# Side-chain substitutions in a minibinder against glutaredoxin

Target, glutaredoxin: MNEPAQARVRLYSRPGCHLCDEARVVVEGVCAELGERYDEVDIDGDPELTHRFGEEIPVTFVDGRQHDYWRVDADRLRRALAR

Starting binder: QNYKVFLRILKGMDKEKAINLAKRLLELEKELVEEGKPPWMIKSKLYQVAEKAMKAEGVSYDDLNELKDEIKGLSVEEIKEMIEEVLKKIEAMQ

In silico complex, binder last:
């Protein structure tokens, strides 16, 4: 019995963040292209996440490691996921 | 903080394009402050505009990452001071 696929990409974001919307488009497109999944975490409800990432959102993690902040580059995300 | 990365990048660009970028960033900072945008939004937007222009001029991803780290450590006021100081230095070059 197969376990559900885990999301390799995590996007930390908040509502009303235009840069987060732009990052989401890139993450969604690359993940769809490569058959990968992503999840998204809204930091506004969590004081610890806001403290950690509030100056850096959008923040992208790949395989539990911070990949980038303030932007996502499609080619670099593809390469990170190709490991 | 002596703004080494921002200065290095602009010195490597065409002088007039470097001057225009610095002036554009100052205008954008002023607009965002006047609009009441929070500091985190101002910093990320200034970086985004700078990165796009610098990539178009062939600035490497490694240099852009260094700039991102330099700007992350600065307040909005310090970023304004950085741009002003570097602009003055670039304008003085022959």
């Amino acid at each position: 019995m197969n376990e559900p696929a885990q999301a390799r990409v995590r996007l930390y974001s908040r509502p009303g963040c235009h840069l987060c919307d732009e990052a989401r488009v890139v993450v969604e497109g690359v993940c769809a292209e490569l058959g990968e999944r992503y999840d998204e975490v809204d930091i506004d409800g969590d004081p610890e996440l806001t403290h950690r990432f509030g100056e850096e959102i959008p923040v992208t993690f790949v395989d539990g490691r911070q990949h980038d902040y303030w932007r996502v580059d499609a080619d670099r995300l593809r390469r990170a996921l190709a490991r | 903080q002596n703004y080494k990365v921002f200065l290095r990048i602009l010195k490597g660009m065409d002088k007039e394009k470097a001057i225009n970028l610095a002036k554009r960033l100052l205008e954008l900072e002023k607009e965002l402050v006047e609009e009441g945008k929070p500091p985190w939004m101002i910093k990320s937007k200034l970086y985004q505009v700078a990165e796009k222009a610098m990539k178009a001029e062939g600035v490497s991803y490694d240099d852009l990452n260094e700039l991102k780290d330099e700007i992350k450590g600065l307040s909005v006021e310090e970023i304004k001071e950085m741009i002003e100081e570097v602009l003055k230095k670039i304008e003085a070059m022959q």

Nothing here is measured: every structure and every effect on binding is a computed prediction.

## The surface around target W70 and R71

Problem. Design 1 changes binder K to Y at position 68. The lysine forms a salt bridge with target D68, hydrogen-bonds with Y69, and lies against Y69, W70 and the like-charged R71. How should the variant rank in predicted binding against its parent, the best design so far?

Solution. Far below, so the starting binder remains the parent. The variant has no reliable placement on the target. Tyrosine probably fits poorly here, and it cannot supply the salt bridge.

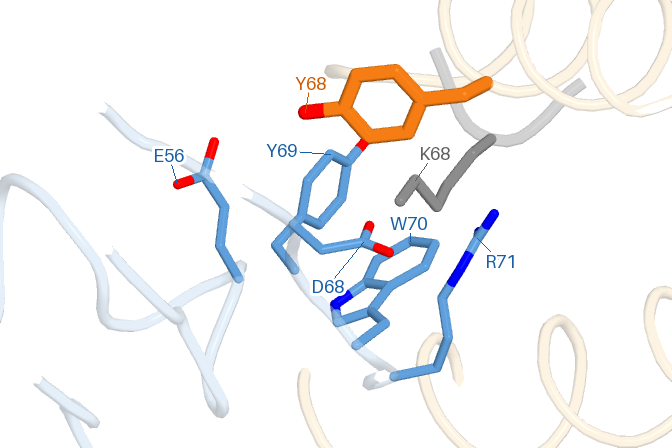
K to Y at position 68, laid onto the parent's pose, with the old side chain gray, the new one orange, and target E56, D68, Y69, W70 and R71 blue. Only one of the repeated predictions is pictured each time, with dashes for its possible hydrogen bonds; the description keeps to bonds found in a majority of the models.

Problem. Design 2 changes binder K to R at position 45 and Y to L at position 61. The lysine grazes target L19, while the tyrosine hydrogen-bonds to target D68, R71 and R76. Does the pair help or harm predicted binding?

Solution. Neither, really, and the parent stays. The arginine reaches target H18, and the leucine keeps only a contact with target R76. The tyrosine's hydrogen bonds may be dispensable, or the two substitutions may offset each other.

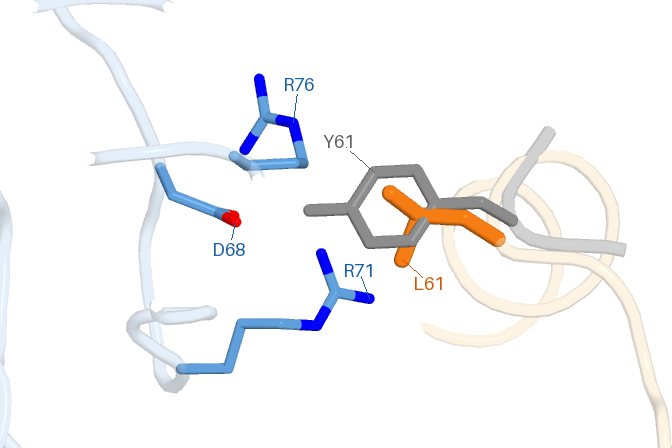
Y to L at position 61, with target D68, R71 and R76.

Problem. Design 3 changes binder Y to F at position 47, where the tyrosine rests against target W70 and hydrogen-bonds to R71. Is the binder predicted to bind better or worse?

Solution. Better, and this becomes the parent. Phenylalanine lies against both target W70 and R71, and binder K72 gains contact with W70. Removing the hydroxyl may let the ring settle more closely against these side chains.

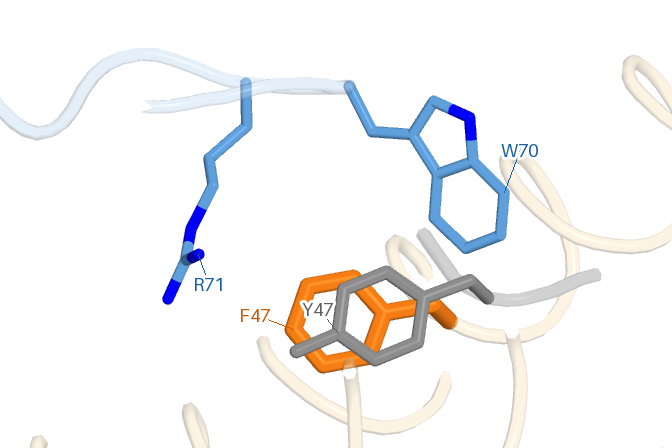
Y to F at position 47, with target W70 and R71.

Problem. Design 4 changes binder K to Q at position 68. The lysine pairs with target D68, hydrogen-bonds to the Y69 backbone and runs alongside W70 and R71. Should we expect binding to stay intact or change?

Solution. Expect a large change for the worse; the parent stays. No dependable binding arrangement emerges. Glutamine can donate hydrogen bonds but is shorter and neutral, which suggests that polarity cannot replace lysine's reach and charge.

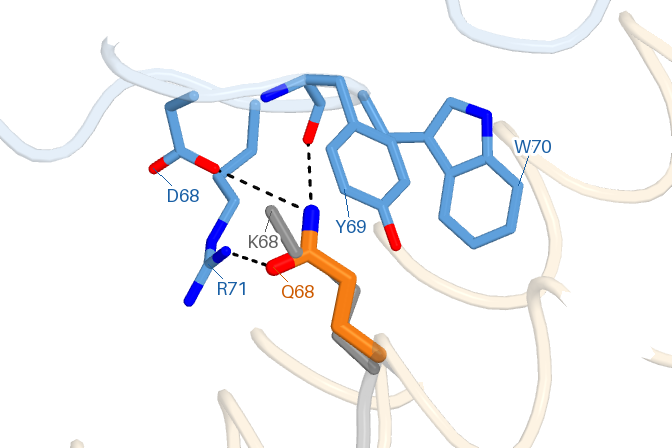
K to Q at position 68, with target D68, Y69, W70 and R71.

Problem. Design 5 changes binder E to H at position 51 and D to L at position 69. The glutamate forms a salt bridge with target R71, and the aspartate hydrogen-bonds to target Y69. Where should its predicted binding rank?

Solution. Far below the parent, which is kept. The model cannot place this binder with confidence. Losing both acidic groups may remove useful polar contacts, but neither substitution can be blamed alone.

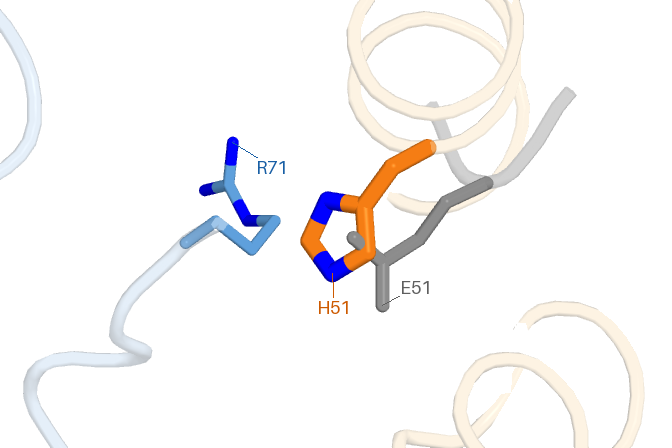
E to H at position 51, with target R71.

## The patch at target R14 and E55, and the nearby W70 loop

Problem. Design 6 changes binder W to Y at position 40 and K to E at position 43. The tryptophan touches target E55 and I57, and the lysine leans on target W70. Does the pair help or harm predicted binding?

Solution. It harms it greatly, and the parent stays. The binder's placement becomes uncertain. The new glutamate might be repelled by nearby target E55, though this design alone cannot separate the substitutions.

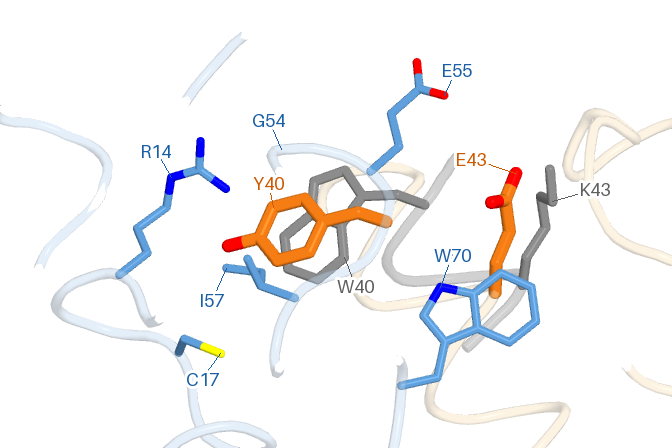
W to Y at position 40 and K to E at position 43, with target R14, C17, G54, E55, I57 and W70.

Problem. Design 7 changes binder E to Q at position 51, where the glutamate pairs with target R71. Would predicted binding be better or worse?

Solution. Worse, so the glutamate stays. Glutamine still touches target R71 and hydrogen-bonds to it. Elsewhere, binder K68 loses contact with target R71, and binder W40 gains contact with target C17. Since glutamine and glutamate are similar in shape, the lost charge is the likely cause.

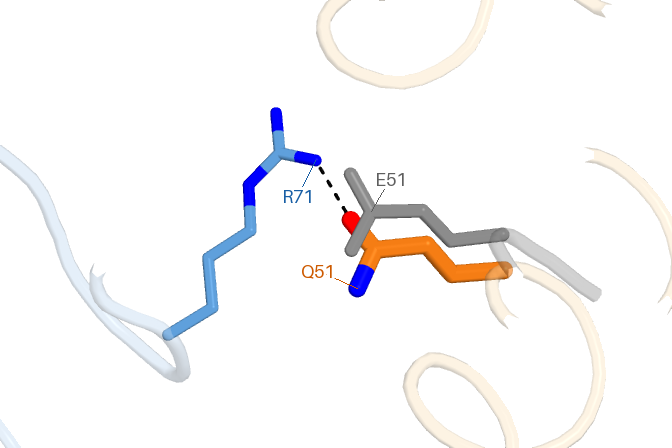
E to Q at position 51, with target R71.

Problem. Design 8 changes binder W to R at position 40, where the tryptophan lies against target E55 and I57. Should we expect binding to hold or shift?

Solution. Expect a shift for the worse; the parent is unchanged. Arginine still touches target E55 but loses I57 and sits close to the positive R14. Charge repulsion and the loss of an aromatic ring may both contribute.

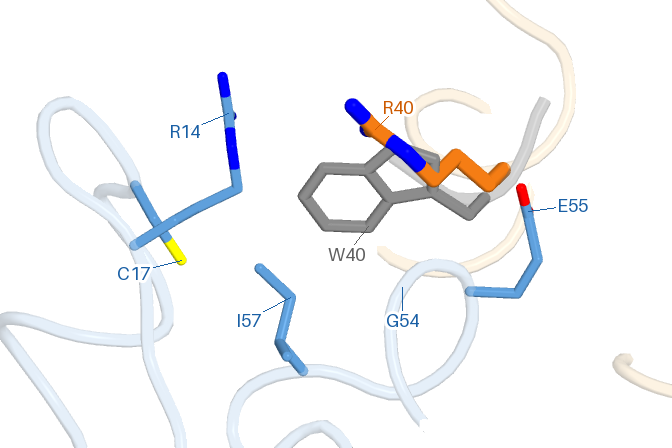
W to R at position 40, with target R14, C17, G54, E55 and I57.

Problem. Design 9 changes binder W to Y at position 40 alone, replacing the same ring beside target E55 and I57. How should its predicted binding rank against the parent's?

Solution. Above it, making this the new parent. Tyrosine gives up target I57, keeps E55 and adds a hydrogen bond to R14, so a ring with a polar tip seems to suit this patch. The result also points to the glutamate at binder position 43 as the damaging part of design 6.

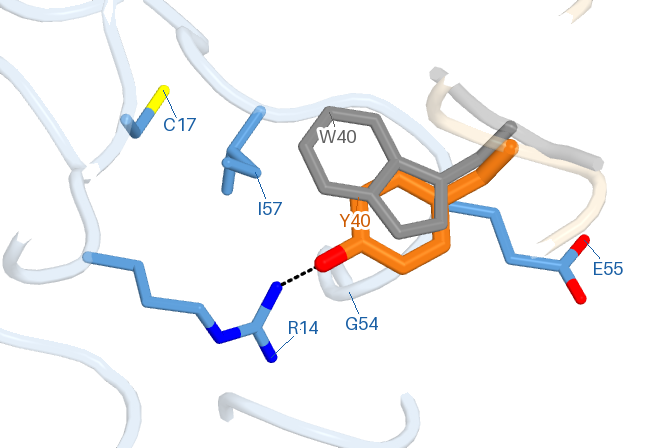
W to Y at position 40, with target R14, C17, G54, E55 and I57.

Problem. Design 10 changes binder K to R at position 43 and L to F at position 64. The lysine rests on target W70, and the leucine only brushes target R71. Does the pair help or harm modelled binding?

Solution. It harms it severely, and neither substitution is kept. No trustworthy complex is predicted. Both side chains grow and might crowd the target loop, but the contacts do not establish a cause.

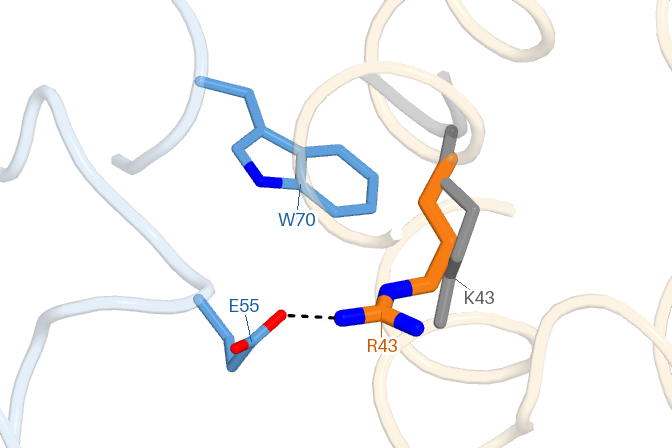
K to R at position 43, with target E55 and W70.

Problem. Design 11 changes binder K to M at position 68. The lysine bonds with target D68 and the Y69 backbone while lying along W70 and R71. Is binding expected to be better or worse?

Solution. Far worse, so the lysine stays. The variant finds no convincing position on the target. Methionine mimics lysine's long, flexible chain without its charged tip, which suggests that the tip is what matters.

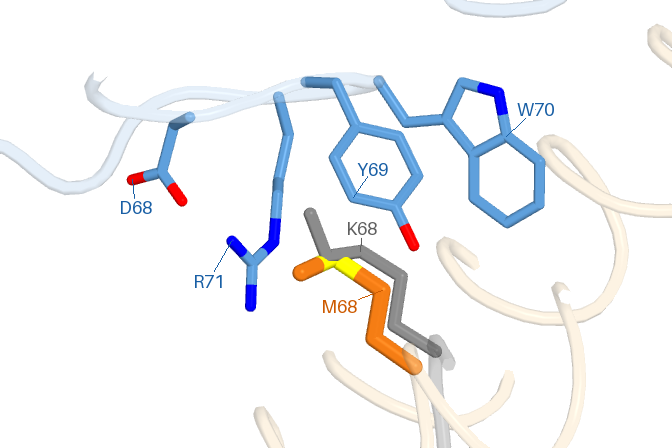
K to M at position 68, with target D68, Y69, W70 and R71.

## Across the site, from target L19 and E22 to R71

Problem. Design 12 changes binder K to F at position 45 and Q to S at position 48. The lysine has no lasting target contact, while the glutamine touches target L19 and hydrogen-bonds to E22. Should we expect binding to stay intact or change?

Solution. Expect a change for the better, and both substitutions enter the parent. Phenylalanine lies against target L19, serine only skims L19 and E22, and binder K52 gains a salt bridge with target E22. The ring may cover the leucine while the small serine leaves room for the charge pair, but their separate effects are unknown.

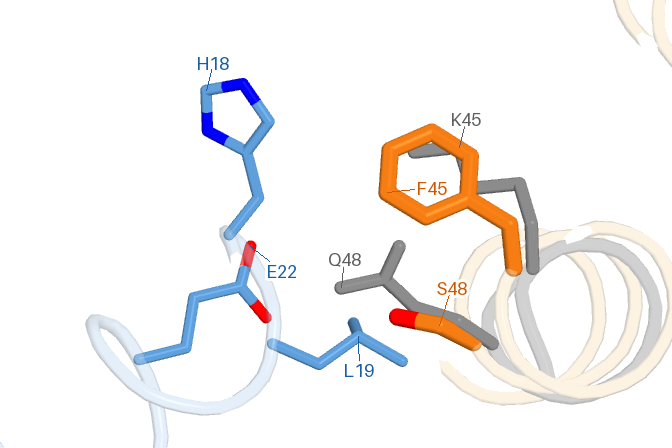
K to F at position 45 and Q to S at position 48, with target H18, L19 and E22.

Problem. Design 13 changes binder Y to L at position 40, where the tyrosine hydrogen-bonds to target R14 and touches E55. Where should it rank in predicted binding?

Solution. Far below the parent, which stays. Leucine still meets target E55 but cannot hydrogen-bond to R14. A purely nonpolar side chain probably makes a poor neighbour for these charged residues.

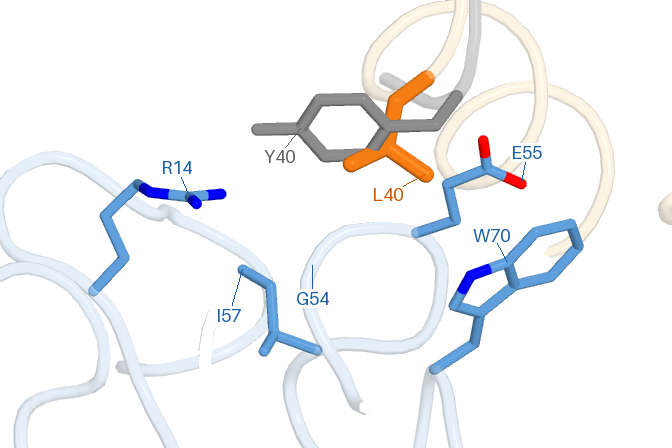
Y to L at position 40, with target R14, G54, E55, I57 and W70.

Problem. Design 14 changes binder F to W at position 47, where the phenylalanine sits against target W70 and R71. Does this help or harm predicted binding?

Solution. It harms it greatly, so phenylalanine stays. The model settles on no reliable complex. Tryptophan is probably too bulky, in keeping with the preference for phenylalanine over the larger tyrosine.

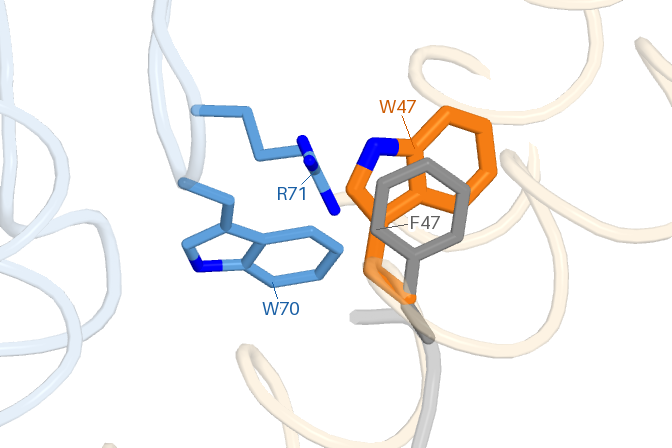
F to W at position 47, with target W70 and R71.

Problem. Design 15 changes binder Y to N at position 40, replacing the ring that touches target E55 and hydrogen-bonds to R14. Would computed binding be better or worse?

Solution. Worse, and the parent stays. Asparagine touches and hydrogen-bonds to target E55, but the bond to R14 is gone, and binder K72 no longer lies against target E56. Asparagine seems too short to stand in for tyrosine, though its polarity may explain why it costs less than leucine.

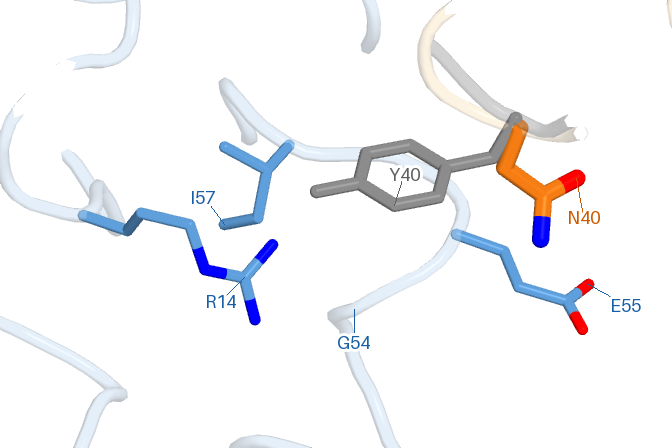
Y to N at position 40, with target R14, G54, E55 and I57.

Problem. Design 16 changes binder N to K at position 65 and K to W at position 68. The asparagine hydrogen-bonds to target R71, and the original lysine bonds with target D68 and the Y69 backbone. Should we expect binding to hold or shift?

Solution. Expect a large shift for the worse; the parent is kept. The new contacts cannot be assigned reliably. Losing binder K68 could be enough, judging by the single substitutions there, and a new positive charge near target R71 may add to the cost.

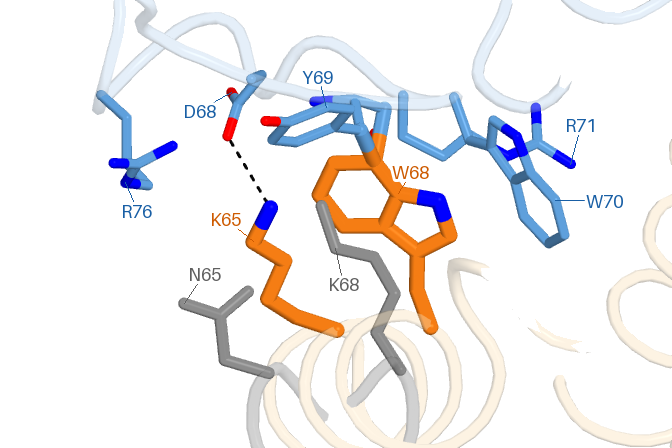
N to K at position 65 and K to W at position 68, with target D68, Y69, W70, R71 and R76.

Problem. Design 17 changes binder E to R at position 51 and I to V at position 71. The glutamate forms a salt bridge with target R71, and the isoleucine touches target W70. How should its predicted binding rank?

Solution. Far below the parent, which stays. No clear binding arrangement is predicted. Arginine probably repels target R71, and the shorter valine may cover less of W70, but the effects cannot be separated.

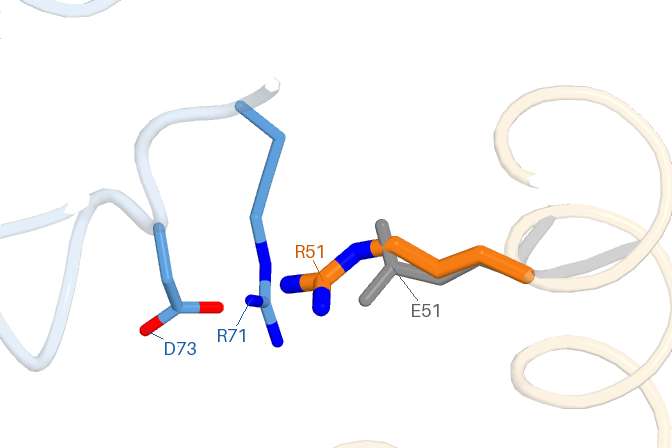
E to R at position 51, laid onto the parent's pose, with target R71 and D73.

## The whole interface

The best overall is design 12, predicted to bind far better than the start. It carries W to Y at position 40, K to F at position 45, Y to F at position 47 and Q to S at position 48, and its interface is modelled with confidence.

Final binder: QNYKVFLRILKGMDKEKAINLAKRLLELEKELVEEGKPPYMIKSFLFSVAEKAMKAEGVSYDDLNELKDEIKGLSVEEIKEMIEEVLKKIEAMQ

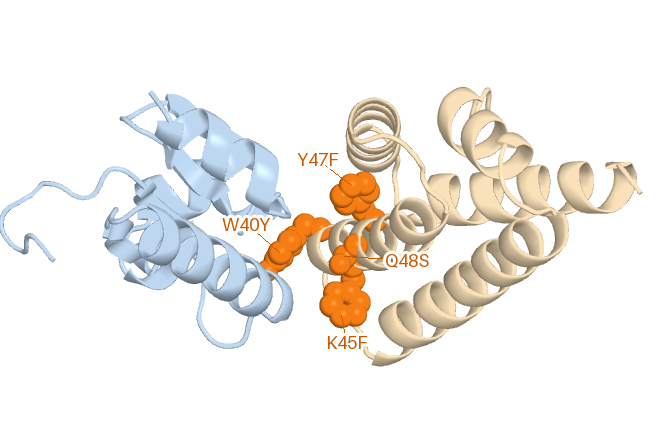
The final complex, with the target pale blue, the binder pale orange and the side chains that differ from the start as orange spheres.

The predictions favor a binder whose third and fourth helices gather around target W70 and R71. They favor lysine at binder position 68, reaching target D68 and the Y69 backbone, and glutamate at binder position 51, pairing with target R71. Among the rings tried, phenylalanine does best at binder position 47, against target W70 and R71, whereas position 40 prefers tyrosine, which hydrogen-bonds to target R14. Near target L19 and E22, binder F45 and the small S48 are favored as a pair.

The predictions disfavor neutral replacements at binder position 68, a larger ring at 47, loss of the negative charge at 51, glutamate at 43, and leucine, asparagine or arginine at 40. Binder positions 61, 64, 65, 69 and 71 change only alongside others, so their individual needs remain open.